How can an antibody hold a surface that carries opposite charges side by side? The target here is a Polymerase beta nucleotidyltransferase domain-containing protein from Burkholderiales. One edge of its site is rich in acid, with Asp46, Asp48, Asp69 and Asp78. Nearby lie basic Arg42, a turn through Gly44, and a patch formed by Asp89, Leu90 and His93. A binder has to match each charge while fitting its loops against the nonpolar parts.

Every structure and outcome below is computed by a prediction model, and none has been tested in the laboratory.

Target sequence: MSQPKDFGLSQRALDALRALFATCGPVRRAIVYGSRAKGNFREGSDIDIALDAPDLPFDALLRLSTQIDDLMLPWQVDLAVVSQIDNPDLLAHIDRVGKVLWKRPAAENSDHAR

The binder is an antibody Fv, with residues numbered sequentially along each chain, VH and VL.

Starting design: VH: QVQLQESGAELVRPGASVKLSCKASGYTSTSFRINWVKQRPGQGLEWIGNIFPGNGGTNYNQKFKDKATLTVDKSSNTAYIQLSSPTSEDSAVYYCTRKQFSIYYWGQGTTLTVSA VL: DIQLTQSPALMSASPGEKVTMTCSASSSVSTIYWYQQKPRSSPKPWIYLTSILASGVPARFSGSGSGTSYSLTISSMEAEDAATYYCQQNDDGRITFGGGTKLELK

This is the structural model for those sequences.
């Protein structure tokens, strides 16, 4: 018996995504939002991921996206970088419903109560 | 910035195969499906299908399964729709659209006219 | 596929009136997208993730709903709001559109 603890994704898919985020140094957190965070997703729903990565260069974002594509996952991964989002309503949605998929382990440099 | 550039207007005779293109630029396009949408003059929007550039996988609206063939060229970041045996019913504007940051970006549309 | 039914198909409103149009799904959906389309133009993203306004969309617009019942509301009609509005869903990569609501200035 298992609980869906993982946004409706297999453990293998979660491990693969988390491993890729771990190799991308500027990424501090990967935050799931949209239907997979709210729990009202369908099996084939896209996964919307907001990256807490204010220092992530654009070319690193492209490489990360290519690496995710190379995983050949059955659904789409929509990456956004939080610092590049200029729509305040989208930022509020992420704050309200977002759930952490992965967080970089290390010494905490700042605390975000939001 | 996301940009979808569609090919120019086409005028074809009935039965002459036609292929329309949609070139994506300005972000990571290989991770996202490219959708095609048809709109006849004065009519609503009809989803034709999509293609996932990562593996070439397609989904089709059953209505268009025998009419449209979707392909992609990953190296040029260009999606294609080929319409077989066009009739006057196929005269429409054809849009490509793709989701990024949870919002769908649309091309400018390609007008196809199938002469009677 | 999930069918979307928009109501009404045609409506009109005077400047300053509140406008509400609906989008009903044949089975539960996770989110709804709304588009504004004017003649000779491509559809423009208007509302996404059910309630988030696209950039540049006036604050008089709002979206709401869940399950099978969704709506777009204009708190106070403006002349430039006259257009056709479409709703859209995406289920397992399969997209469907509503038939549209044409909003005219009275």
């Amino acid at each position: 018996m298992s609980q869906p603890k993982d946004f409706g994704l297999s453990q293998r898919a979660l491990d693969a995504l988390r491993a890729l985020f771990a190799t991308c140094g500027p990424v501090r957190r990967a935050i799931v939002y949209g239907s997979r965070a709210k729990g009202n997703f369908r099996e084939g729903s896209d996964i919307d991921i907001a990256l807490d990565a204010p220092d992530l260069p654009f070319d690193a974002l492209l490489r990360l996206s290519t690496q995710i594509d190379d995983l050949m996952l059955p659904w789409q991964v929509d990456l956004a970088v939080v610092s590049q989002i200029d729509n305040p309503d989208l930022l509020a949605h992420i704050d309200r419903v977002g759930k952490v998929l992965w967080k970089r382990p290390a010494a905490e440099n700042s605390d975000h109560a939001r | 910035q996301v940009q979808l550039q569609e090919s120019g207007a086409e005028l074809v005779r009935p039965g002459a195969s036609v292929k329309l293109s949609c070139k994506a630029s300005g972000y990571t396009s290989t991770s996202f499906r490219i959708n095609w949408v048809k709109q006849r003059p004065g009519q609503g929007l009809e989803w034709i299908g999509n293609i996932f550039p990562g593996n070439g996988g397609t989904n089709y609206n059953q209505k268009f399964k025998d009419k449209a063939t979707l392909t992609v060229d990953k190296s040029s970041n260009t999606a294609y729709i080929q319409l077989s045996s066009p009739t006057s019913e196929d005269s429409a504007v054809y849009y490509c659209t793709r989701k990024q940051f949870s919002i769908y970006y649309w091309g400018q549309g390609t007008t196809l006219t199938v002469s009677a | 596929d999930i069918q979307l039914t928009q109501s009404p198909a045609l409506m009109s409103a005077s400047p300053g009136e509140k406008v509400t149009m609906t989008c009903s799904a044949s089975s539960s959906v996770s989110t709804i997208y709304w588009y504004q389309q004017k003649p000779r133009s491509s559809p423009k993203p208007w509302i996404y993730l059910t309630s988030i306004l696209a950039s540049g969309v006036p604050a008089r617009f709002s979206g709401s709903g869940s399950g099978t019942s969704y709506s777009l509301t204009i708190s106070s009609m403006e002349a430039e709001d006259a257009a056709t509005y479409y709703c859209q869903q995406n289920d397992d990569g399969r997209i469907t559109f509503g038939g549209g609501t044409k909003l005219e200035l009275k």

This design is the first reference. A mutation that improves on it in the prediction is carried forward into the next reference.

### Round 1: VH position 31

Ser31 sits in CDR-H1, only lightly approaching target Ser65, Asp69, Gln76 and Val77. What might serine 31 to asparagine do here?

Result: It is predicted to leave binding about unchanged, so the reference stays. Asn31 hydrogen-bonds to target Asp69 and rests against it. Nearby, VH Arg33 loses its packing against target Gln76 while VH Phe32 and Lys99 gain contacts there, so the changes may largely offset.

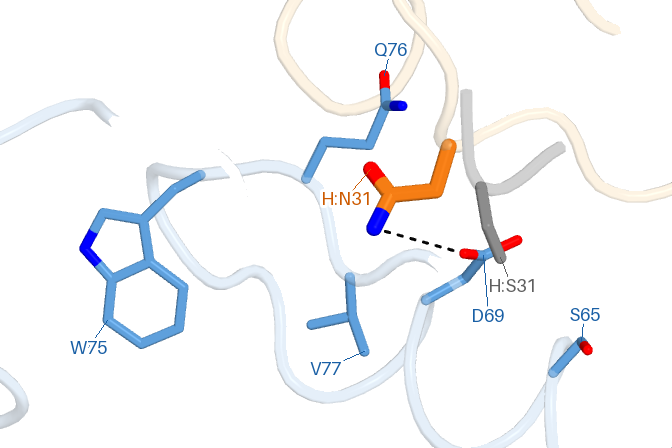
Close-up of VH serine 31 to asparagine, with the old side chain in gray, the new one in orange and target residues including Asp69 and Gln76 in blue. Each close-up shows one of several predicted models, with close polar atoms joined by dashes; only those that persist from model to model count as bonds in the text.

### Round 2: VH position 101

Phe101, in CDR-H3, lies against target Leu79 and Ala80, and its backbone hydrogen-bonds to target Asp78. Does phenylalanine 101 to isoleucine keep enough of this?

Result: The mutant is a better predicted binder and becomes the reference. Ile101 keeps the backbone bond and the Ala80 contact but gives up Leu79. VH Arg33 also loses its packing against target Gln76. The listed contacts show only losses, so they don't explain the gain.

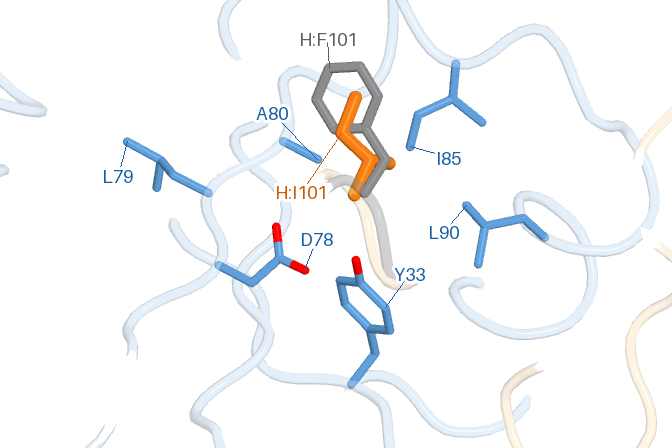
Close-up of VH phenylalanine 101 to isoleucine, with target residues including Asp78, Leu79 and Ala80.

### Round 3: VL position 52

Ile52, in CDR-L2, fits against target Asp89, Leu90 and His93. Would isoleucine 52 to tyrosine use this patch better, with an aromatic ring and a hydroxyl?

Result: The mutation comes out behind in the prediction, and the reference stays. Tyr52 keeps all three contacts and adds a hydrogen bond to His93. Elsewhere, VL Ser30 loses its bond to target Ser45 and VL Leu49 its packing against target Tyr33, though VL Asp92 gains a bond to the backbone of Gly44. The larger ring may cost its neighbors more than it earns.

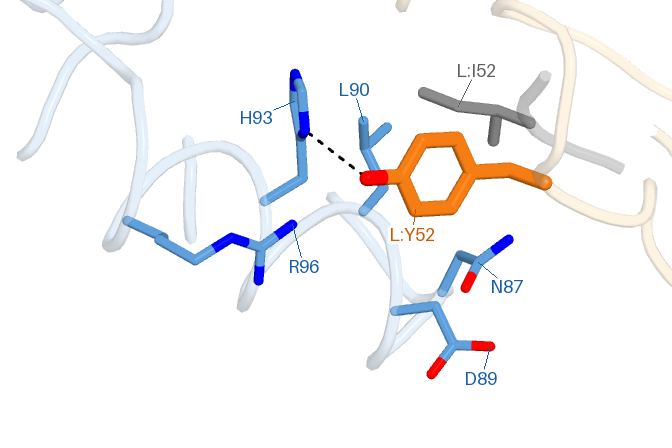
Close-up of VL isoleucine 52 to tyrosine, with target residues including Asp89, Leu90 and His93.

### Round 4: VH position 102

Ser102, in CDR-H3, hydrogen-bonds to target Tyr33 through its side chain and to target Asp78 through its backbone. What follows from serine 102 to proline?

Result: Binding is predicted to diminish greatly, and the reference stays. The model cannot place the mutant reliably, so there are no new contacts to interpret. Proline's rigid ring may be a poor fit for the loop here.

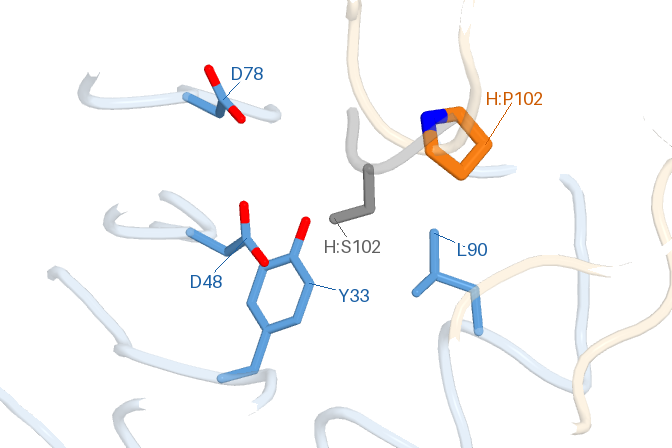
Close-up of VH serine 102 to proline, with target residues including Tyr33 and Asp78.

### Round 5: VL position 49

Leu49, in CDR-L2, packs against target Tyr33. Can leucine 49 to glutamine replace a greasy contact with a polar one?

Result: The prediction puts it level with the reference, which stays. Gln49 comes only loosely near target Asp48 and His93. On VH, Thr30 gains a bond to Asp69, and Arg33 gains a salt bridge with Asp46 and a backbone bond to Gln76. Against that, VH Phe52 loses its contact with Asp69, and VL Ser30 and Asp92 lose bonds to Ser45 and Gly44. Gains and losses may cancel.

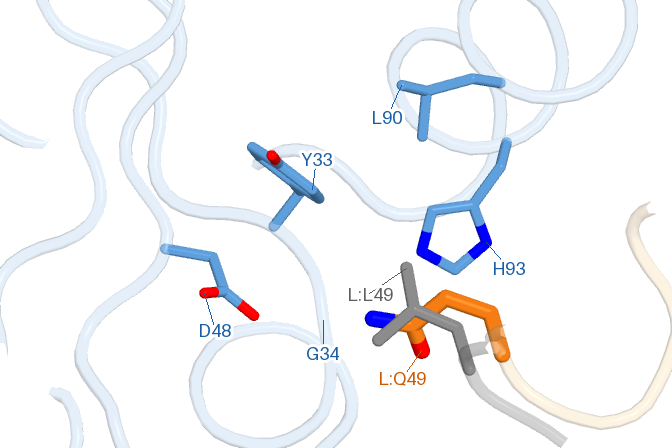
Close-up of VL leucine 49 to glutamine, with target residues including Tyr33, Asp48 and His93.

### Round 6: VH position 101

Ile101 now rests against target Ala80, with its backbone bonded to target Asp78. How does isoleucine 101 to proline fare in the same place?

Result: It is a poorer predicted binder, and the reference stays. Pro101 still touches Ala80, and VH Arg33 regains its packing against Gln76. But the backbone bonds to Asp78 from both position 101 and Ser102 are gone, a likely reason for the drop.

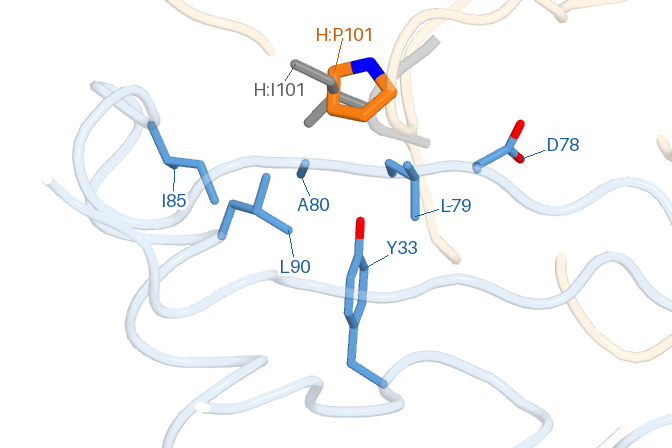
Close-up of VH isoleucine 101 to proline, with target residues including Asp78 and Ala80.

### Round 7: VH position 102

Ser102 still bonds to target Tyr33 and Asp78. Is there room for serine 102 to tryptophan, a far larger side chain?

Result: Binding is predicted to fall sharply, and the reference stays. Trp102 makes only slight contact with Tyr33, and both of serine's hydrogen bonds disappear. VH Arg33 gains a salt bridge with target Asp46, yet VH Phe52 loses Asp69, VL Ser30 loses Ser45, and VL Leu49 moves from Tyr33 to His93. Sheer bulk is the probable problem.

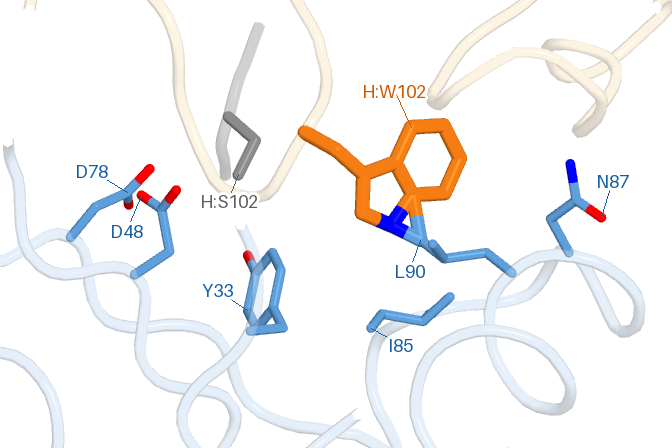
Close-up of VH serine 102 to tryptophan, with target residues including Tyr33, Asp48 and Asp78.

### Round 8: VH position 52

Phe52, in CDR-H2, lies against target Asp69. Does phenylalanine 52 to tyrosine, which adds a hydroxyl near an acid, make a difference?

Result: Hardly any is predicted, so the reference stays. Tyr52 makes only weak contact with Asp69 and Trp75, without a hydrogen bond to either. VH Arg33 gains a backbone bond to Gln76, while VL Ser30 and Asp92 lose bonds to Ser45 and Gly44. The hydroxyl seems to find no useful partner.

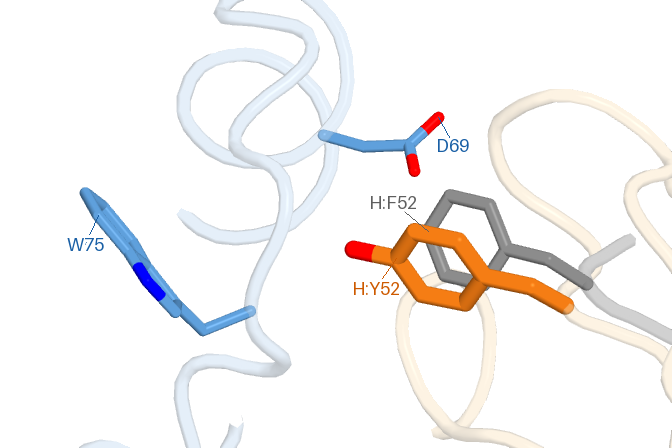
Close-up of VH phenylalanine 52 to tyrosine, with target residues Asp69 and Trp75.

### Round 9: VL position 30

Ser30, in CDR-L1, packs against target Phe41 and hydrogen-bonds to target Ser45. What does serine 30 to arginine do with a long, positive side chain?

Result: Predicted binding stays about the same, and so does the reference. Arg30 forms a salt bridge with target Asp48, lies against Leu90 and makes a backbone bond to Asn87. However, the whole binder sits differently on the target, so this is not a like-for-like test of the side chain.

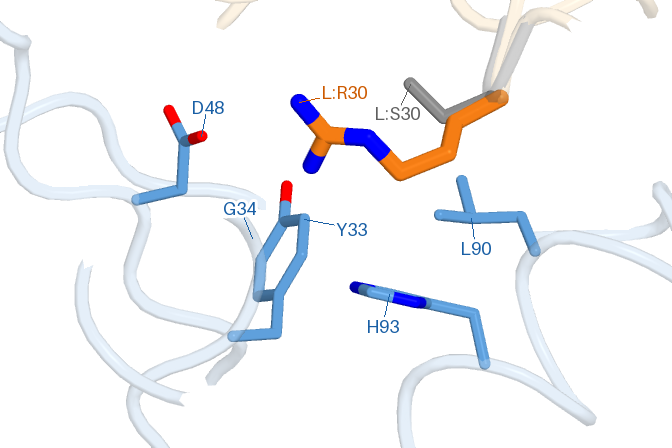
Close-up of VL serine 30 to arginine, the old binder laid onto the new pose, with target residues including Asp48 and Leu90.

### Round 10: VH position 29

Ser29, in CDR-H1, has no lasting contact with the target. Could serine 29 to phenylalanine create one?

Result: The mutation comes out behind in the prediction, and the reference stays. Phe29 finds no steady partner either. The one listed loss is a backbone bond between VL Asp92 and target Gly44, far too little to explain the result with confidence.

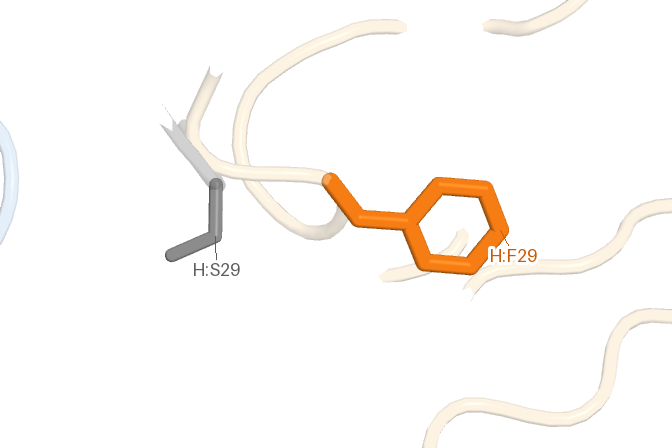
Close-up of VH serine 29 to phenylalanine, the old binder laid onto the new pose, with no target residue close enough to be drawn.

### Round 11: VH position 101

Ile101 keeps its contact with target Ala80 and its backbone bond to target Asp78. Is isoleucine 101 to leucine, with the same atoms in a different branching, an even trade?

Result: The leucine version is a poorer predicted binder, and the reference stays. Leu101 still meets Ala80 but loses the backbone bond to Asp78, which may account for the drop. VH Phe52 also loses its contact with Asp69.

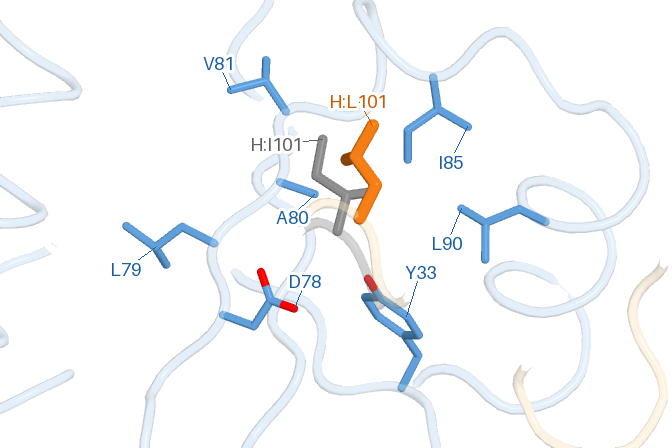
Close-up of VH isoleucine 101 to leucine, with target residues including Asp78, Leu79 and Ala80.

### Round 12: VH position 31

In the current reference, Ser31 has no steady contact with the target. What would serine 31 to isoleucine add near target Asp69?

Result: Nothing much changes in the prediction, and the reference stays. Ile31 does settle against Asp69, but a nonpolar side chain cannot answer that residue's charge, which may be why the new contact earns little.

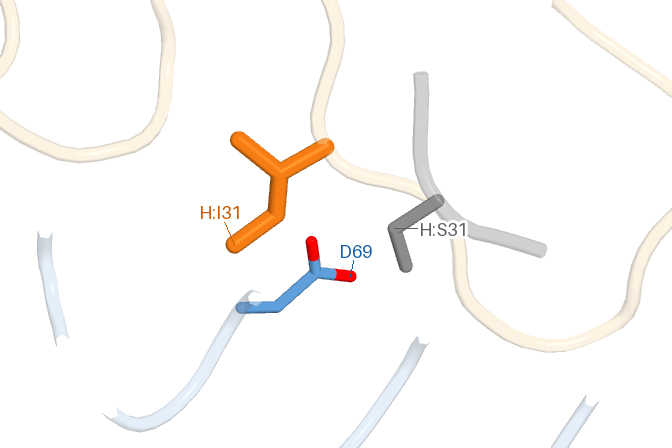
Close-up of VH serine 31 to isoleucine, with target residue Asp69.

### Round 13: VH position 31

Serine 31 to asparagine returns, now with Ile101 in the reference instead of Phe101. Does the changed background matter?

Result: This time the mutation is predicted to boost binding, and it joins the reference. Asn31 rests against target Asp69 and bonds to it through its backbone. VH Arg33 gains a backbone bond to Gln76, VL Ser27 a bond to Arg42, and VL Asp92 a side-chain bond to the backbone of Gly44, replacing a backbone one. VL Ser30 loses Ser45. A polar amide probably suits Asp69 better than isoleucine does, but Round 1 shows that the benefit is not assured.

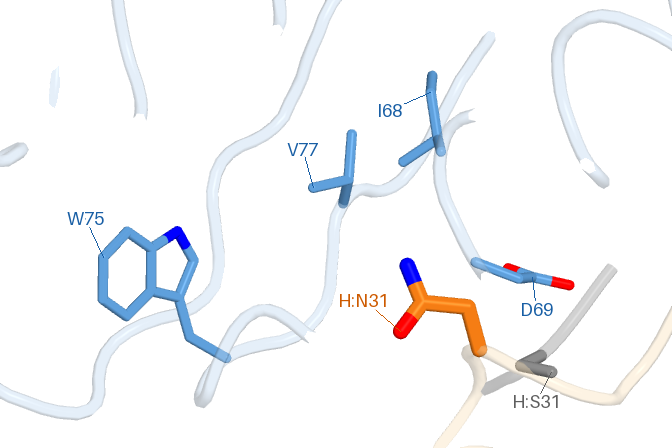
Close-up of VH serine 31 to asparagine, the old binder laid onto the new pose, with target residues including Asp69 and Trp75.

### Round 14: VH position 102

Ser102 still holds its bonds to target Tyr33 and Asp78. Can serine 102 to leucine do without them?

Result: It roughly ties with the reference in the prediction, and the reference stays. Leu102 packs against Tyr33 and Asp48 instead. VH Phe32 gains Asp78 and VL Leu49 gains His93, while VH Lys99 loses its salt bridge with Asp48, VL Ser27 its bond to Arg42, and VL Ile52 its contact with His93. The new packing may make up for the lost polar contacts.

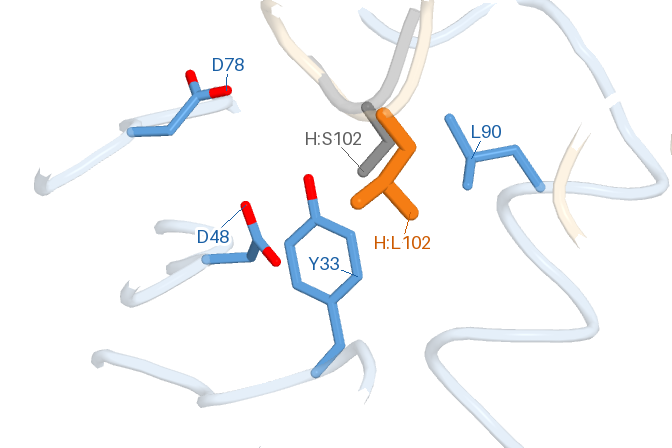
Close-up of VH serine 102 to leucine, with target residues including Tyr33, Asp48 and Asp78.

### Round 15: VH position 30

Thr30, in CDR-H1, hydrogen-bonds to target Asp69. What happens with threonine 30 to serine, which keeps the hydroxyl but drops a methyl group?

Result: Predicted binding holds steady, and the reference stays. Ser30 comes close to Asp69 without keeping the bond, which suggests that this bond contributes little.

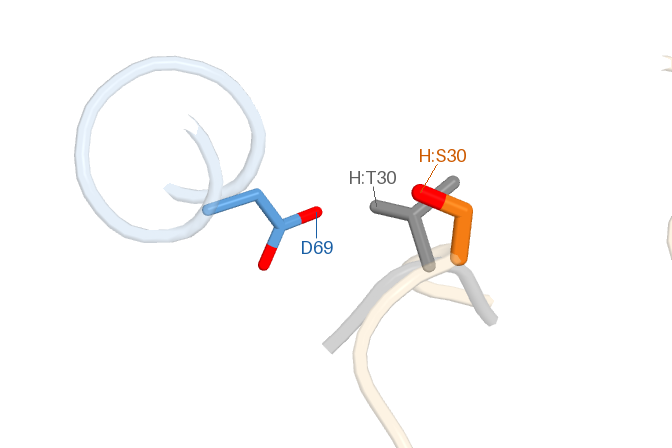
Close-up of VH threonine 30 to serine, with target residue Asp69.

### Round 16: VH position 32

Phe32, in CDR-H1, packs against target Gln76. What can phenylalanine 32 to tyrosine offer with one added hydroxyl?

Result: The mutant comes out ahead in the prediction and becomes the reference. Tyr32 keeps Gln76, reaches Asp78 as well, and hydrogen-bonds to the backbone of Leu79. Adding a polar contact while keeping the aromatic ring is a plausible source of the gain.

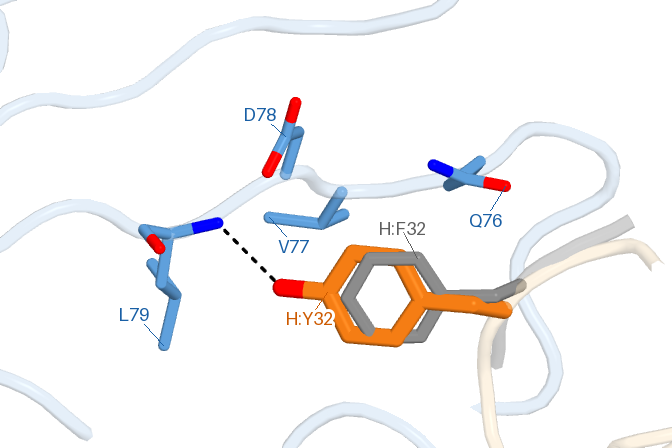
Close-up of VH phenylalanine 32 to tyrosine, with target residues including Gln76, Asp78 and Leu79.

### Round 17: VL position 92

Asp92, in CDR-L3, lies against target Arg42 and hydrogen-bonds to the backbone of target Gly44. Does aspartate 92 to asparagine, similar in size but uncharged, serve as well?

Result: Binding is predicted to diminish, and the reference stays. Asn92 keeps both contacts and even packs against Gly44. What it lacks is the negative charge beside positive Arg42, the likeliest reason for the loss.

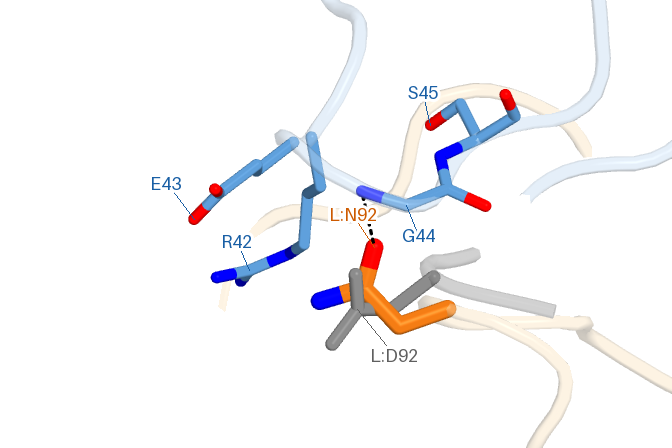
Close-up of VL aspartate 92 to asparagine, with target residues including Arg42 and Gly44.

### Round 18: VH position 32

Tyr32 now touches target Gln76 and Asp78 and bonds to the backbone of Leu79. What if tyrosine 32 to proline removes the ring and hydroxyl together?

Result: The prediction shows no clear change, and the reference stays. Pro32 has only a faint contact with Gln76, and VH Asn31 loses its packing against Asp69. VH Arg33 gains a bond to the backbone of Pro74, which may compensate. Tyrosine's contacts are thus helpful at most, not indispensable.

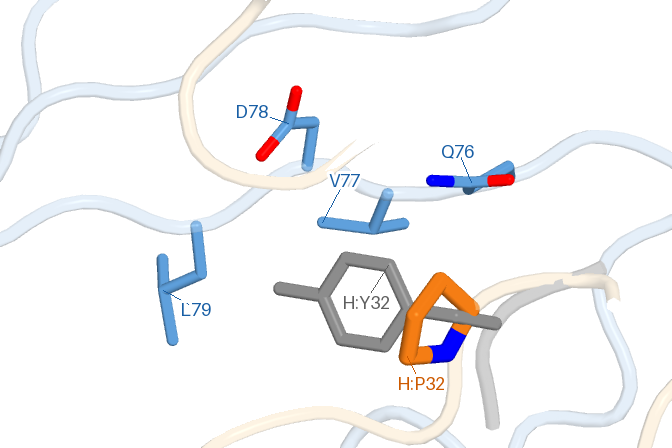
Close-up of VH tyrosine 32 to proline, with target residues including Gln76, Asp78 and Leu79.

### The overall best

The best design is the reference from Round 16, with Ile101, Asn31 and Tyr32 in VH. It is a far better predicted binder than the starting design.

Final design: VH: QVQLQESGAELVRPGASVKLSCKASGYTSTNYRINWVKQRPGQGLEWIGNIFPGNGGTNYNQKFKDKATLTVDKSSNTAYIQLSSPTSEDSAVYYCTRKQISIYYWGQGTTLTVSA VL: DIQLTQSPALMSASPGEKVTMTCSASSSVSTIYWYQQKPRSSPKPWIYLTSILASGVPARFSGSGSGTSYSLTISSMEAEDAATYYCQQNDDGRITFGGGTKLELK

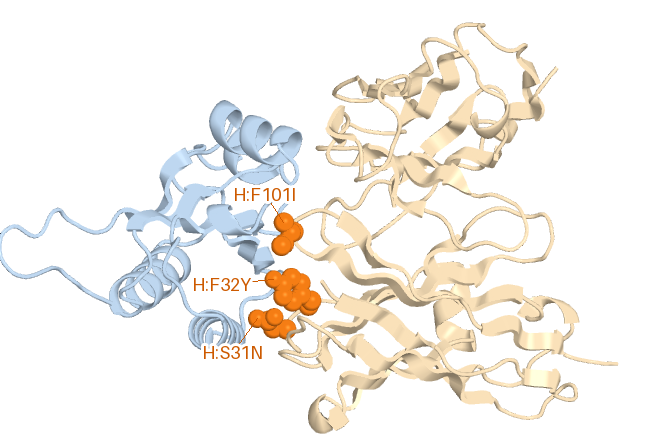
The whole final complex, with the target in pale blue, the binder in pale orange and the side chains that differ from the start as orange spheres.

### What this target wants from a binder

The predictions favor matching charge with charge. In the final model, VH Lys99 pairs with target Asp46 and Asp48, VH Arg33 pairs with Asp46, and VL Asp91 pairs with Arg42. None of these three was varied, so their importance is inferred from contacts alone. VL Asp92 was tested, and there the negative charge beside Arg42 appears worth keeping.

CDR-H3 needs a close fit. At VH 101, isoleucine is favored over phenylalanine, leucine and proline, and the backbone bond to Asp78 seems worth protecting, though it cannot explain why isoleucine beats phenylalanine. At VH 102, serine and leucine are predicted to do about equally well, while tryptophan and proline are best avoided.

In CDR-H1, asparagine at VH 31 is favored near Asp69, though its benefit appeared only alongside Ile101. Tyrosine at VH 32 improves on phenylalanine, yet proline scarcely differs from it. Phenylalanine at VH 29 is better avoided, for reasons the contacts leave open.

On VL, isoleucine 52 suits the Asp89, Leu90 and His93 patch better than tyrosine, despite the latter's extra hydrogen bond. The swaps tried at VL 49, VH 52 and VH 30 make little predicted difference, and arginine at VL 30 does too, but in a changed pose. The broader lesson is that a new contact helps only if the rest of the interface can keep its own.